Nanobody substitutions at the surface of a RelE/ParE family toxin

The target is a RelE/ParE family toxin from a type II toxin-antitoxin system of Verrucomicrobiae, and the sequence used here may be one domain of the protein. The site is mostly helical, with a short stretch of strand alongside, and it mixes nonpolar side chains with charged ones.

Target sequence: MTVEFLDEARWELEEAALWYESREPGLGQRFAREVARVVERIAAHPLLWRERPGGWRRVNCPVFPYQVAYFIRDETIYIAAVAHSHRRPGYWAPRMRP

Starting nanobody (VHH) sequence: QVQLQESGGGLVMTGGSLRLSCAVSGRTFIIDSVAWFRQAPGKEREFVSGMSLLDDSTYSADSVKDRFTISRDKTKNTVYLQMNSLKPEDTAVYYCAASLTPDIESLSKLHTYYYWGQGTQVTVSS

Predicted structure:
């Protein structure tokens, strides 16, 4: 199953990584690597996490206070958001429209 | 934003050589691996050669490992694919791709690459 980042999710990843990197050299890289590992788990087990009423699923990052939200459409995994845990759950739903 | 741009493709005779370039720009500090993939007409996109930018370790597909070499210029944020002894079977669009993990076991896996260039055509004629 292929994986695609929505543009908004890609931007969120990059902005968060930039912010962490500005706090401590190398921290943004560690954040990006953690997101990549979560996406690997999603790719290996796309149905493992519960589908929510809006048709999306989410996985918590183990160290950073972030979540990876995704949905599956046409045998493709779409990464819908790389969201700070304090953001309103499901704010990415408008991104899922075809 | 991370952006990738391929160059160096073209037409070459069997047995010839080409060097492809992939310029990586934008927020490059998050990029830990770069790889080349290719797609021939009517076929699936396939892995060619990849490099971890952490330690410069490389991995190449068996069909090309004796003929293609991946390398980089750290000062220019550019990754190269040197293609020697080209065959008609090497004809394809070549794509540069970037990943957020340096893991060598992941270099050949398509789903690990989140950033892609637009591709450069390589045509090998008899």
């Amino acid at each position: 199953m292929t994986v695609e980042f929505l543009d908004e999710a890609r931007w969120e990843l990059e902005e968060a990584a930039l912010w962490y990197e500005s706090r401590e050299p190398g921290l943004g890289q560690r954040f990006a690597r953690e997101v990549a590992r979560v996406v690997e788990r999603i790719a290996a087990h796309p149905l493992l996490w519960r589908e929510r009423p809006g048709g999306w699923r989410r996985v918590n990052c183990p160290v950073f206070p972030y979540q990876v939200a995704y949905f599956i459409r046409d045998e493709t995994i779409y990464i819908a958001a790389v969201a700070h845990s304090h953001r309103r759950p499901g704010y990415w739903a408008p991104r899922m429209r075809p | 934003q991370v952006q990738l741009q391929e160059s160096g493709g073209g037409l070459v005779m069997t047995g010839g050589s080409l060097r492809l370039s992939c310029a990586v720009s934008g927020r490059t500090f998050i990029i830990d691996s770069v790889a080349w993939f290719r797609q021939a007409p009517g076929k699936e996109r396939e892995f060619v050669s990849g490099m971890s930018l952490l330690d410069d370790s490389t991995y190449s597909a068996d069909s090309v490992k004796d003929r293609f070499t991946i390398s980089r210029d750290k000062t220019k944020n550019t990754v190269y694919l040197q293609m020697n002894s080209l065959k008609p079977e090497d004809t394809a669009v070549y794509y540069c791709a970037a990943s957020l993990t340096p893991d060598i076991e992941s270099l050949s896996k398509l789903h690990t690459y989140y950033y892609w260039g637009q591709g450069t055509q390589v045509t090998v004629s008899s």

None of these binders has been made or tested, and all structures and binding effects are predictions. Numbering runs sequentially along each chain and follows no antibody scheme.

In the starting model, the nanobody's CDR1 meets target residues that include E14, L18, Q29 and R33, while CDR3 reaches target F5, R10, L13, A32 and E40. Each candidate is built on the best design so far, called the template, and is compared with it.

The first candidate carries L100K in CDR3, where the leucine lies against target L13 and A32. It ranks far worse than the template and is dropped. The model finds no reliable bound arrangement, so new contacts cannot be assigned. A likely cause is the cost of taking a charged amine out of water and placing it against nonpolar side chains.

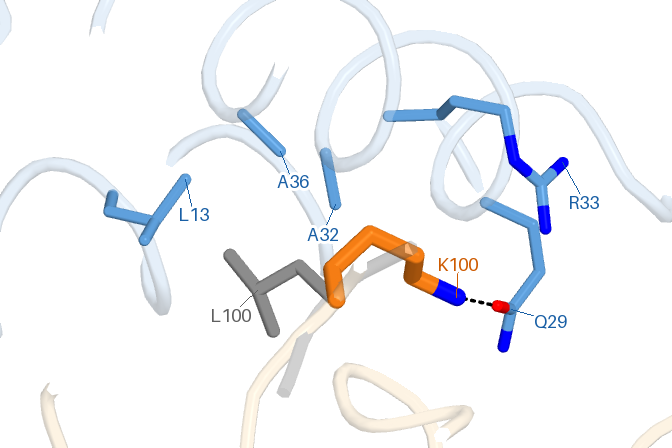
L100K near target L13, Q29, A32, R33 and A36, with the old side chain in gray, the new one in orange and target residues in blue. The close-ups each come from a single predicted structure, whose polar contacts are dashed; the text counts only contacts that most of the models share.

The substitution L100T replaces the same leucine beside target L13 and A32. This candidate is a far better predicted binder and becomes the template. Threonine gives up L13 but stays against A32 and forms a hydrogen bond to its backbone. Alanine shields the neighboring main chain poorly, so a short side chain with a hydroxyl group is probably well suited to approach it.

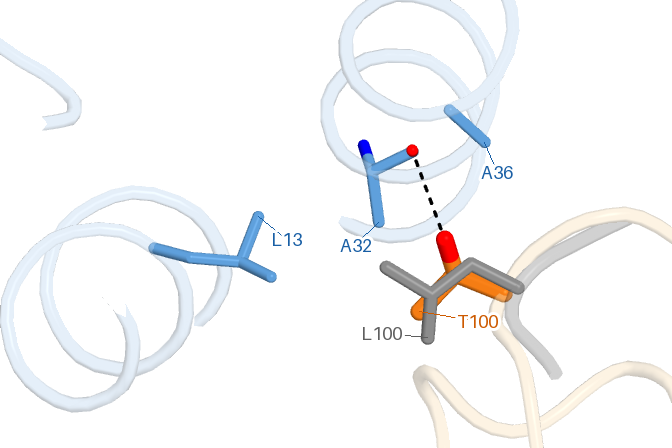
L100T with target L13, A32 and A36.

Next, T100M exchanges that threonine, with its hydrogen bond to target A32, for a flexible methionine. The substitution is predicted to impair binding greatly, and T100 stays. Methionine touches target L13, A32 and A36, but the hydrogen bond is gone and binder H111 loses contact with target A43. The wider nonpolar contact apparently cannot repay these losses.

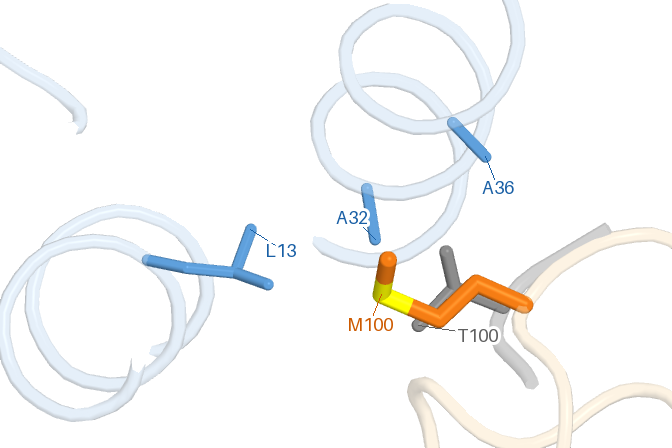
T100M beside target L13, A32 and A36.

Farther along CDR3, Y114L alters a tyrosine that rests on target F5 and makes a backbone hydrogen bond to target R10. By the score, this candidate is inferior, so the template is unchanged. Leucine still meets F5, but the bond to R10 disappears. A branched aliphatic group may support this part of the loop less well than a flat ring does.

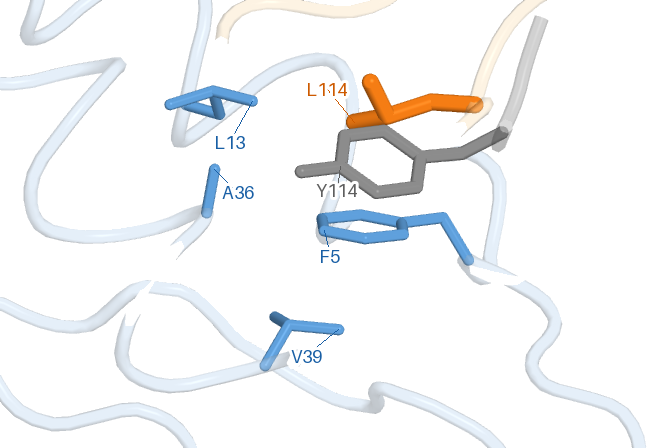
Y114L with target F5, L13, A36 and V39.

The candidate R27N/L54N changes two loops. In CDR1, R27 lies against target E14 and forms salt bridges with E14 and E15, while in CDR2, L54 only grazes target R33. The pair ranks better, and both substitutions enter the template. N27 hydrogen-bonds to E14 and touches target L18, and N54 hydrogen-bonds to R33. Binder Q1 and I30 gain contacts with target W11 and E14, respectively, while backbone hydrogen bonds from binder Q1 to E14 and from binder F29 to target Q29 are lost. Exposed salt bridges often contribute little, and compact amides may fit these polar surfaces better, but neither substitution can be credited alone.

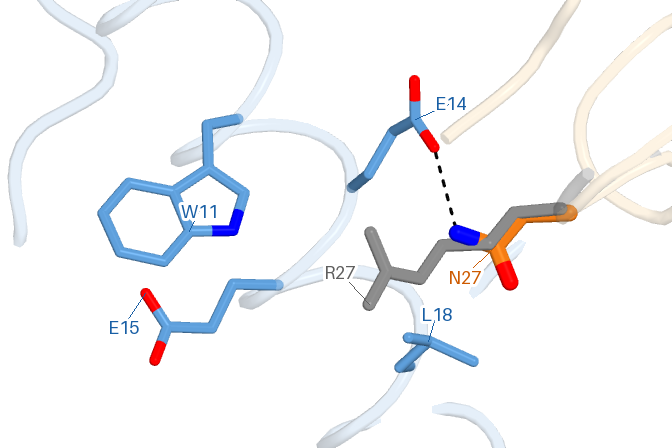
R27N among target W11, E14, E15 and L18.

In N54D/K109A, the affected residues are the asparagine bonded to target R33 and a CDR3 lysine in marginal contact with target E40. The result is a much poorer predicted binder, and neither substitution is kept. D54 forms a salt bridge with R33, and A109 has no lasting contact with the target. These contacts do not explain so large a loss. Both substitutions make the binder more negative, which might be unfavorable near E40.

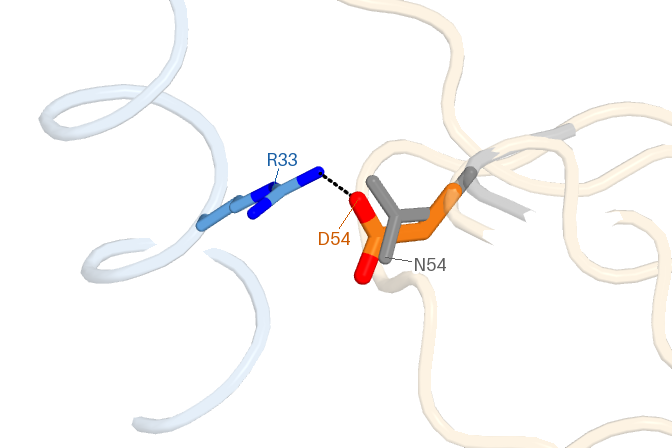
N54D facing target R33.

Back in CDR1, F29Q replaces a phenylalanine seated on target A17, L18, E21 and G28. The candidate ranks far worse, so F29 is retained. No dependable placement on the target emerges for this variant. The small alanine and glycine probably leave a shallow surface that a ring covers well and a flexible, polar glutamine does not.

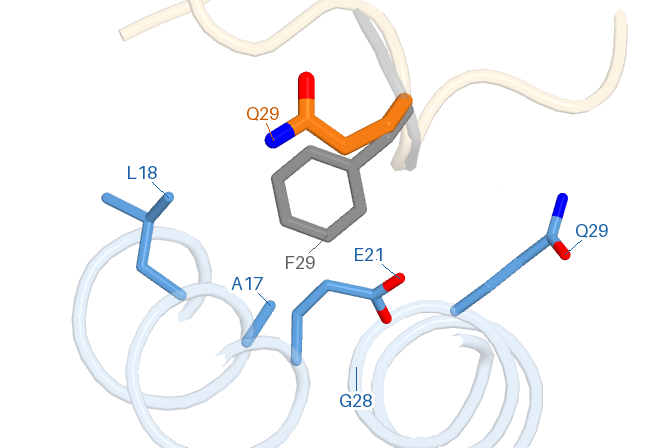
F29Q, with the variant laid onto the earlier design's pose, near target A17, L18, E21, G28 and Q29.

With Y114S, a small polar residue takes the place of the tyrosine that contacts target F5 and R10. Predicted binding is strongly impaired, and the template stands. Serine keeps both the contact with F5 and the backbone hydrogen bond to R10, so the partners alone do not account for the outcome. Taken with the leucine result, it suggests that the size and shape of the ring matter.

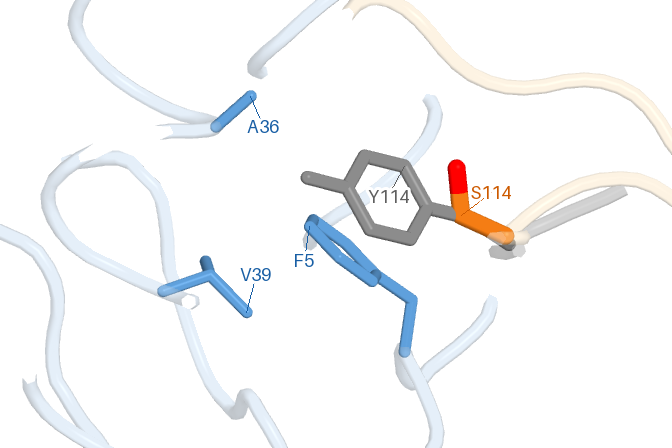
Y114S with target F5, A36 and V39.

The substitution T101L concerns a CDR3 threonine that just brushes target A36. It gives a poorer predicted binder and is set aside. Leucine reaches target A36, R37 and E40, while binder H111 loses its hydrogen bond to E40. Nonpolar bulk beside these charged residues may disturb their polar interactions by more than the added packing is worth.

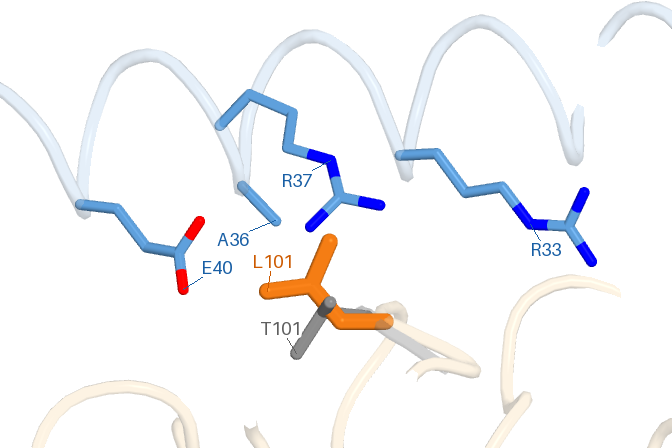
T101L alongside target R33, A36, R37 and E40.

In T100Y, tyrosine replaces the threonine that touches target A32 and bonds to its backbone. The score places this candidate far below the template, which keeps T100. The ring contacts target L13, A32 and A36 without making that bond. Elsewhere, binder Y114 gains target V39, but binder H111 loses its hydrogen bond to target E40, and binder D103 comes close to the like charge of E40. The ring probably forces the loop to adjust and holds its hydroxyl too far out to stand in for that of threonine.

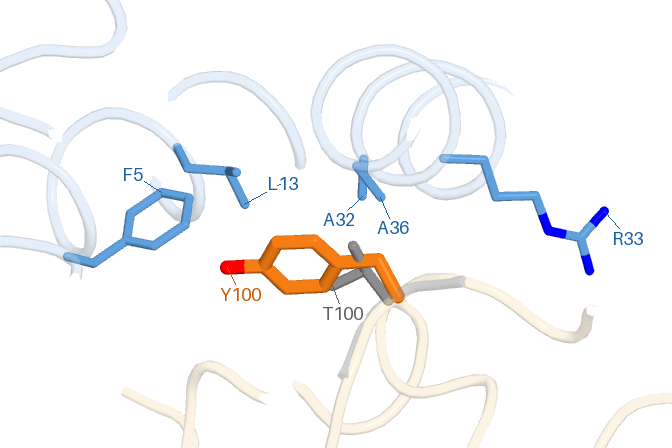
T100Y among target F5, L13, A32, R33 and A36.

The candidate Y114F removes the hydroxyl from the tyrosine that lies on target F5 and bonds through its backbone to target R10. It is superior by the score and becomes the template. Phenylalanine preserves both interactions and adds contacts with target L13, A36 and V39. Without a polar tip to accommodate, the ring can presumably settle more fully into this hydrophobic patch.

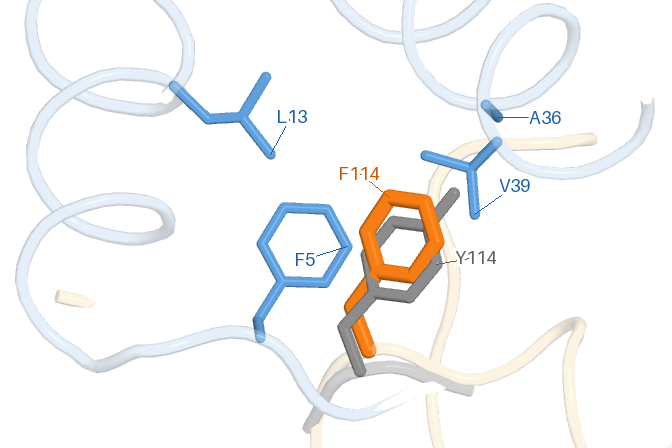
Y114F with target F5, L13, A36 and V39.

The pair T101M/F114W enlarges both the threonine at the edge of target A36 and the phenylalanine on target F5, L13, A36 and V39. Together they rank far worse, and both are discarded. M101 touches target A36 and R37. W114 keeps the phenylalanine's partners, including R10, and adds target V35, while binder N54 gains a hydrogen bond to target R33 relative to the current template. Added contacts evidently need not mean a better fit. Crowding is plausible, though it cannot be assigned to either position.

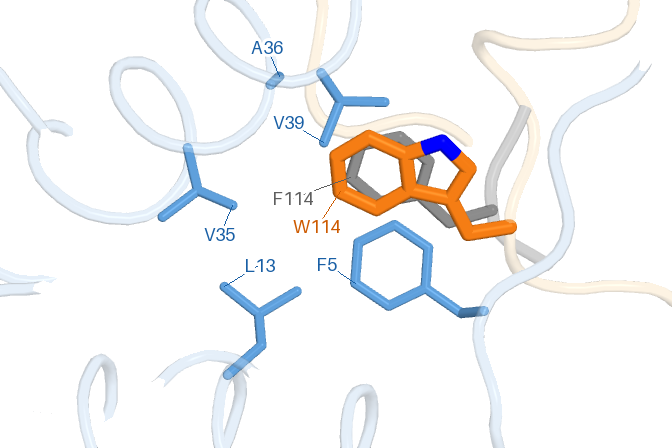
F114W among target F5, L13, V35, A36 and V39.

With T100L, the starting leucine returns in place of the threonine bonded to target A32. The reversal is predicted to impair binding, so threonine remains. Leucine again meets target L13 and A32, with no hydrogen bond. The advantage of threonine thus persists after changes elsewhere, consistent with a useful role for its hydroxyl.

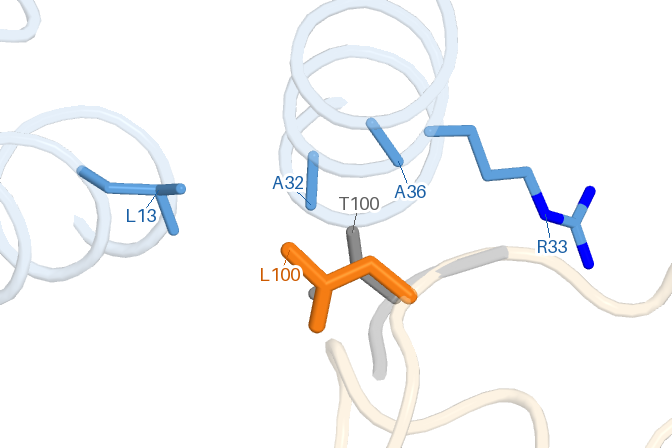
T100L beside target L13, A32, R33 and A36.

In T100I/L110A, the threonine on target A32 changes along with a CDR3 leucine that skims target T2. This candidate is far inferior by the score and is not carried forward. I100 contacts target A32 and A36, A110 has no stable partner, and binder F114 loses target L13. Isoleucine is branched like threonine but lacks the hydroxyl, so the result fits the pattern at position 100, although L110A may share responsibility.

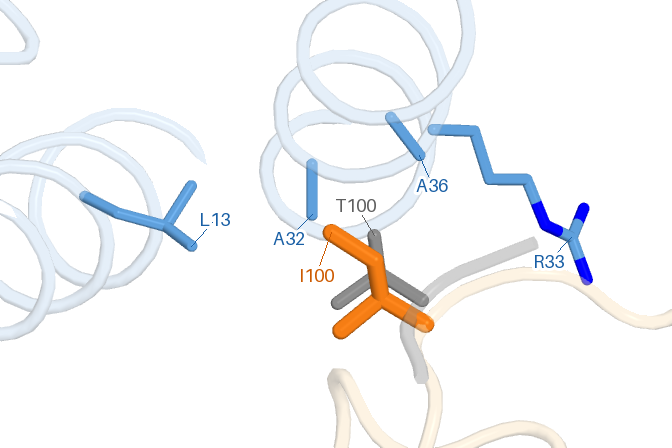
T100I with target L13, A32, R33 and A36.

The candidate D32W/F114T alters CDR1 and CDR3. Binder D32 touches and hydrogen-bonds to target Q29 and forms a salt bridge with target R33, while F114 covers the patch around target F5. It is a far poorer predicted binder, and the template holds. The nanobody shifts on the target, leaving W32 against target A32, R33 and A36, and T114 against only target R10. Binder F29, I30 and N54 find new partners in target Q29, L13 and E40, respectively, but binder Q1 and V2 leave target E14. Losing a charge pair and an aromatic anchor together probably unseats the original arrangement, though their separate costs are unknown.

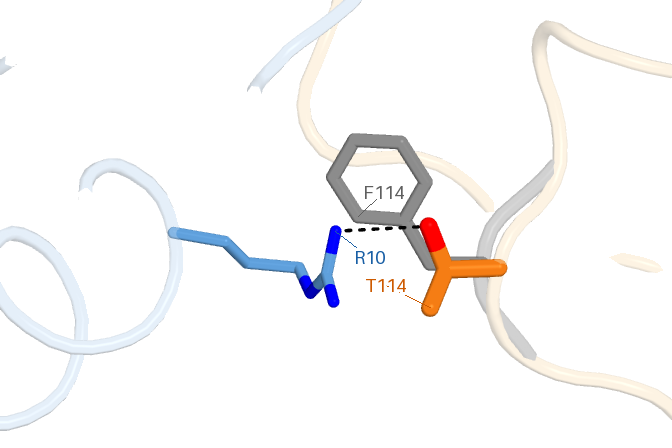
F114T near target R10, with the old binder laid onto the new pose.

The substitution L110H puts histidine where leucine makes only glancing contact with target T2. The candidate ranks about the same, and the template keeps L110. Histidine does rest against T2, but this peripheral contact seems to add little.

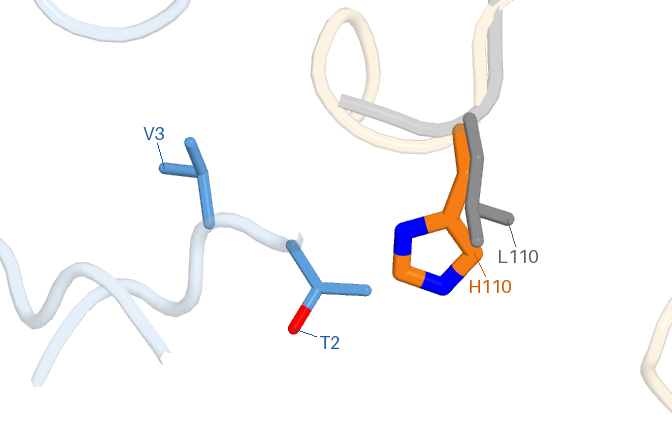
L110H next to target T2 and V3.

The best design overall carries R27N/L54N/L100T/Y114F. It ranks far better than the starting nanobody, and its interface is modelled with confidence.

Final sequence: QVQLQESGGGLVMTGGSLRLSCAVSGNTFIIDSVAWFRQAPGKEREFVSGMSLNDDSTYSADSVKDRFTISRDKTKNTVYLQMNSLKPEDTAVYYCAASTTPDIESLSKLHTYFYWGQGTQVTVSS

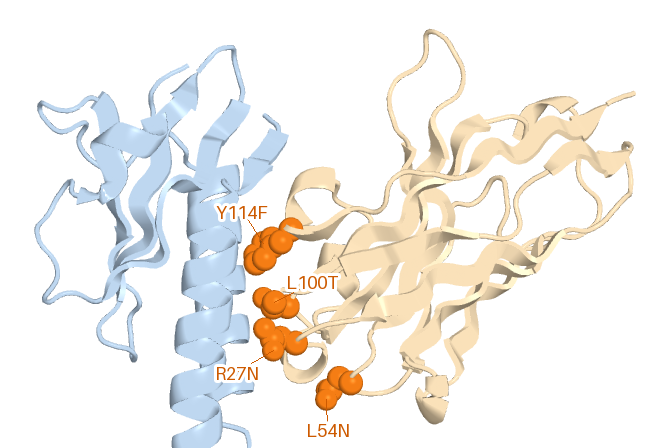
The whole final complex, with the target in pale blue, the binder in pale orange and the side chains that differ from the start as orange spheres.

Against this target, the predictions favor a close fit in CDR3. Binder position 100 does best with threonine, which is small and can hydrogen-bond to the backbone of target A32. Position 114 does best with phenylalanine, a plain aromatic ring against target F5, L13, A36 and V39. In CDR1, they favor keeping the ring of F29 over target A17, L18, E21 and G28. Asparagines at binder positions 27 and 54 are favored as a pair, although only N27 shows a clear contact in the final model. Binder D32 with target Q29 and R33, H111 with target V3 and A43, and Y115 with target R10 and E14 also support the modelled interface, but their individual contributions have not been isolated.

The predictions disfavor charged or larger residues at position 100, nonaromatic replacements at 114, glutamine at 29 and added nonpolar bulk at 101. Tryptophan at 32 or 114 and aspartate at 54 appear only in poorly ranked pairs, so the evidence against them is less direct. Across this site, matching a side chain's size and polarity to its surroundings counts for more in predicted binding than touching additional target residues.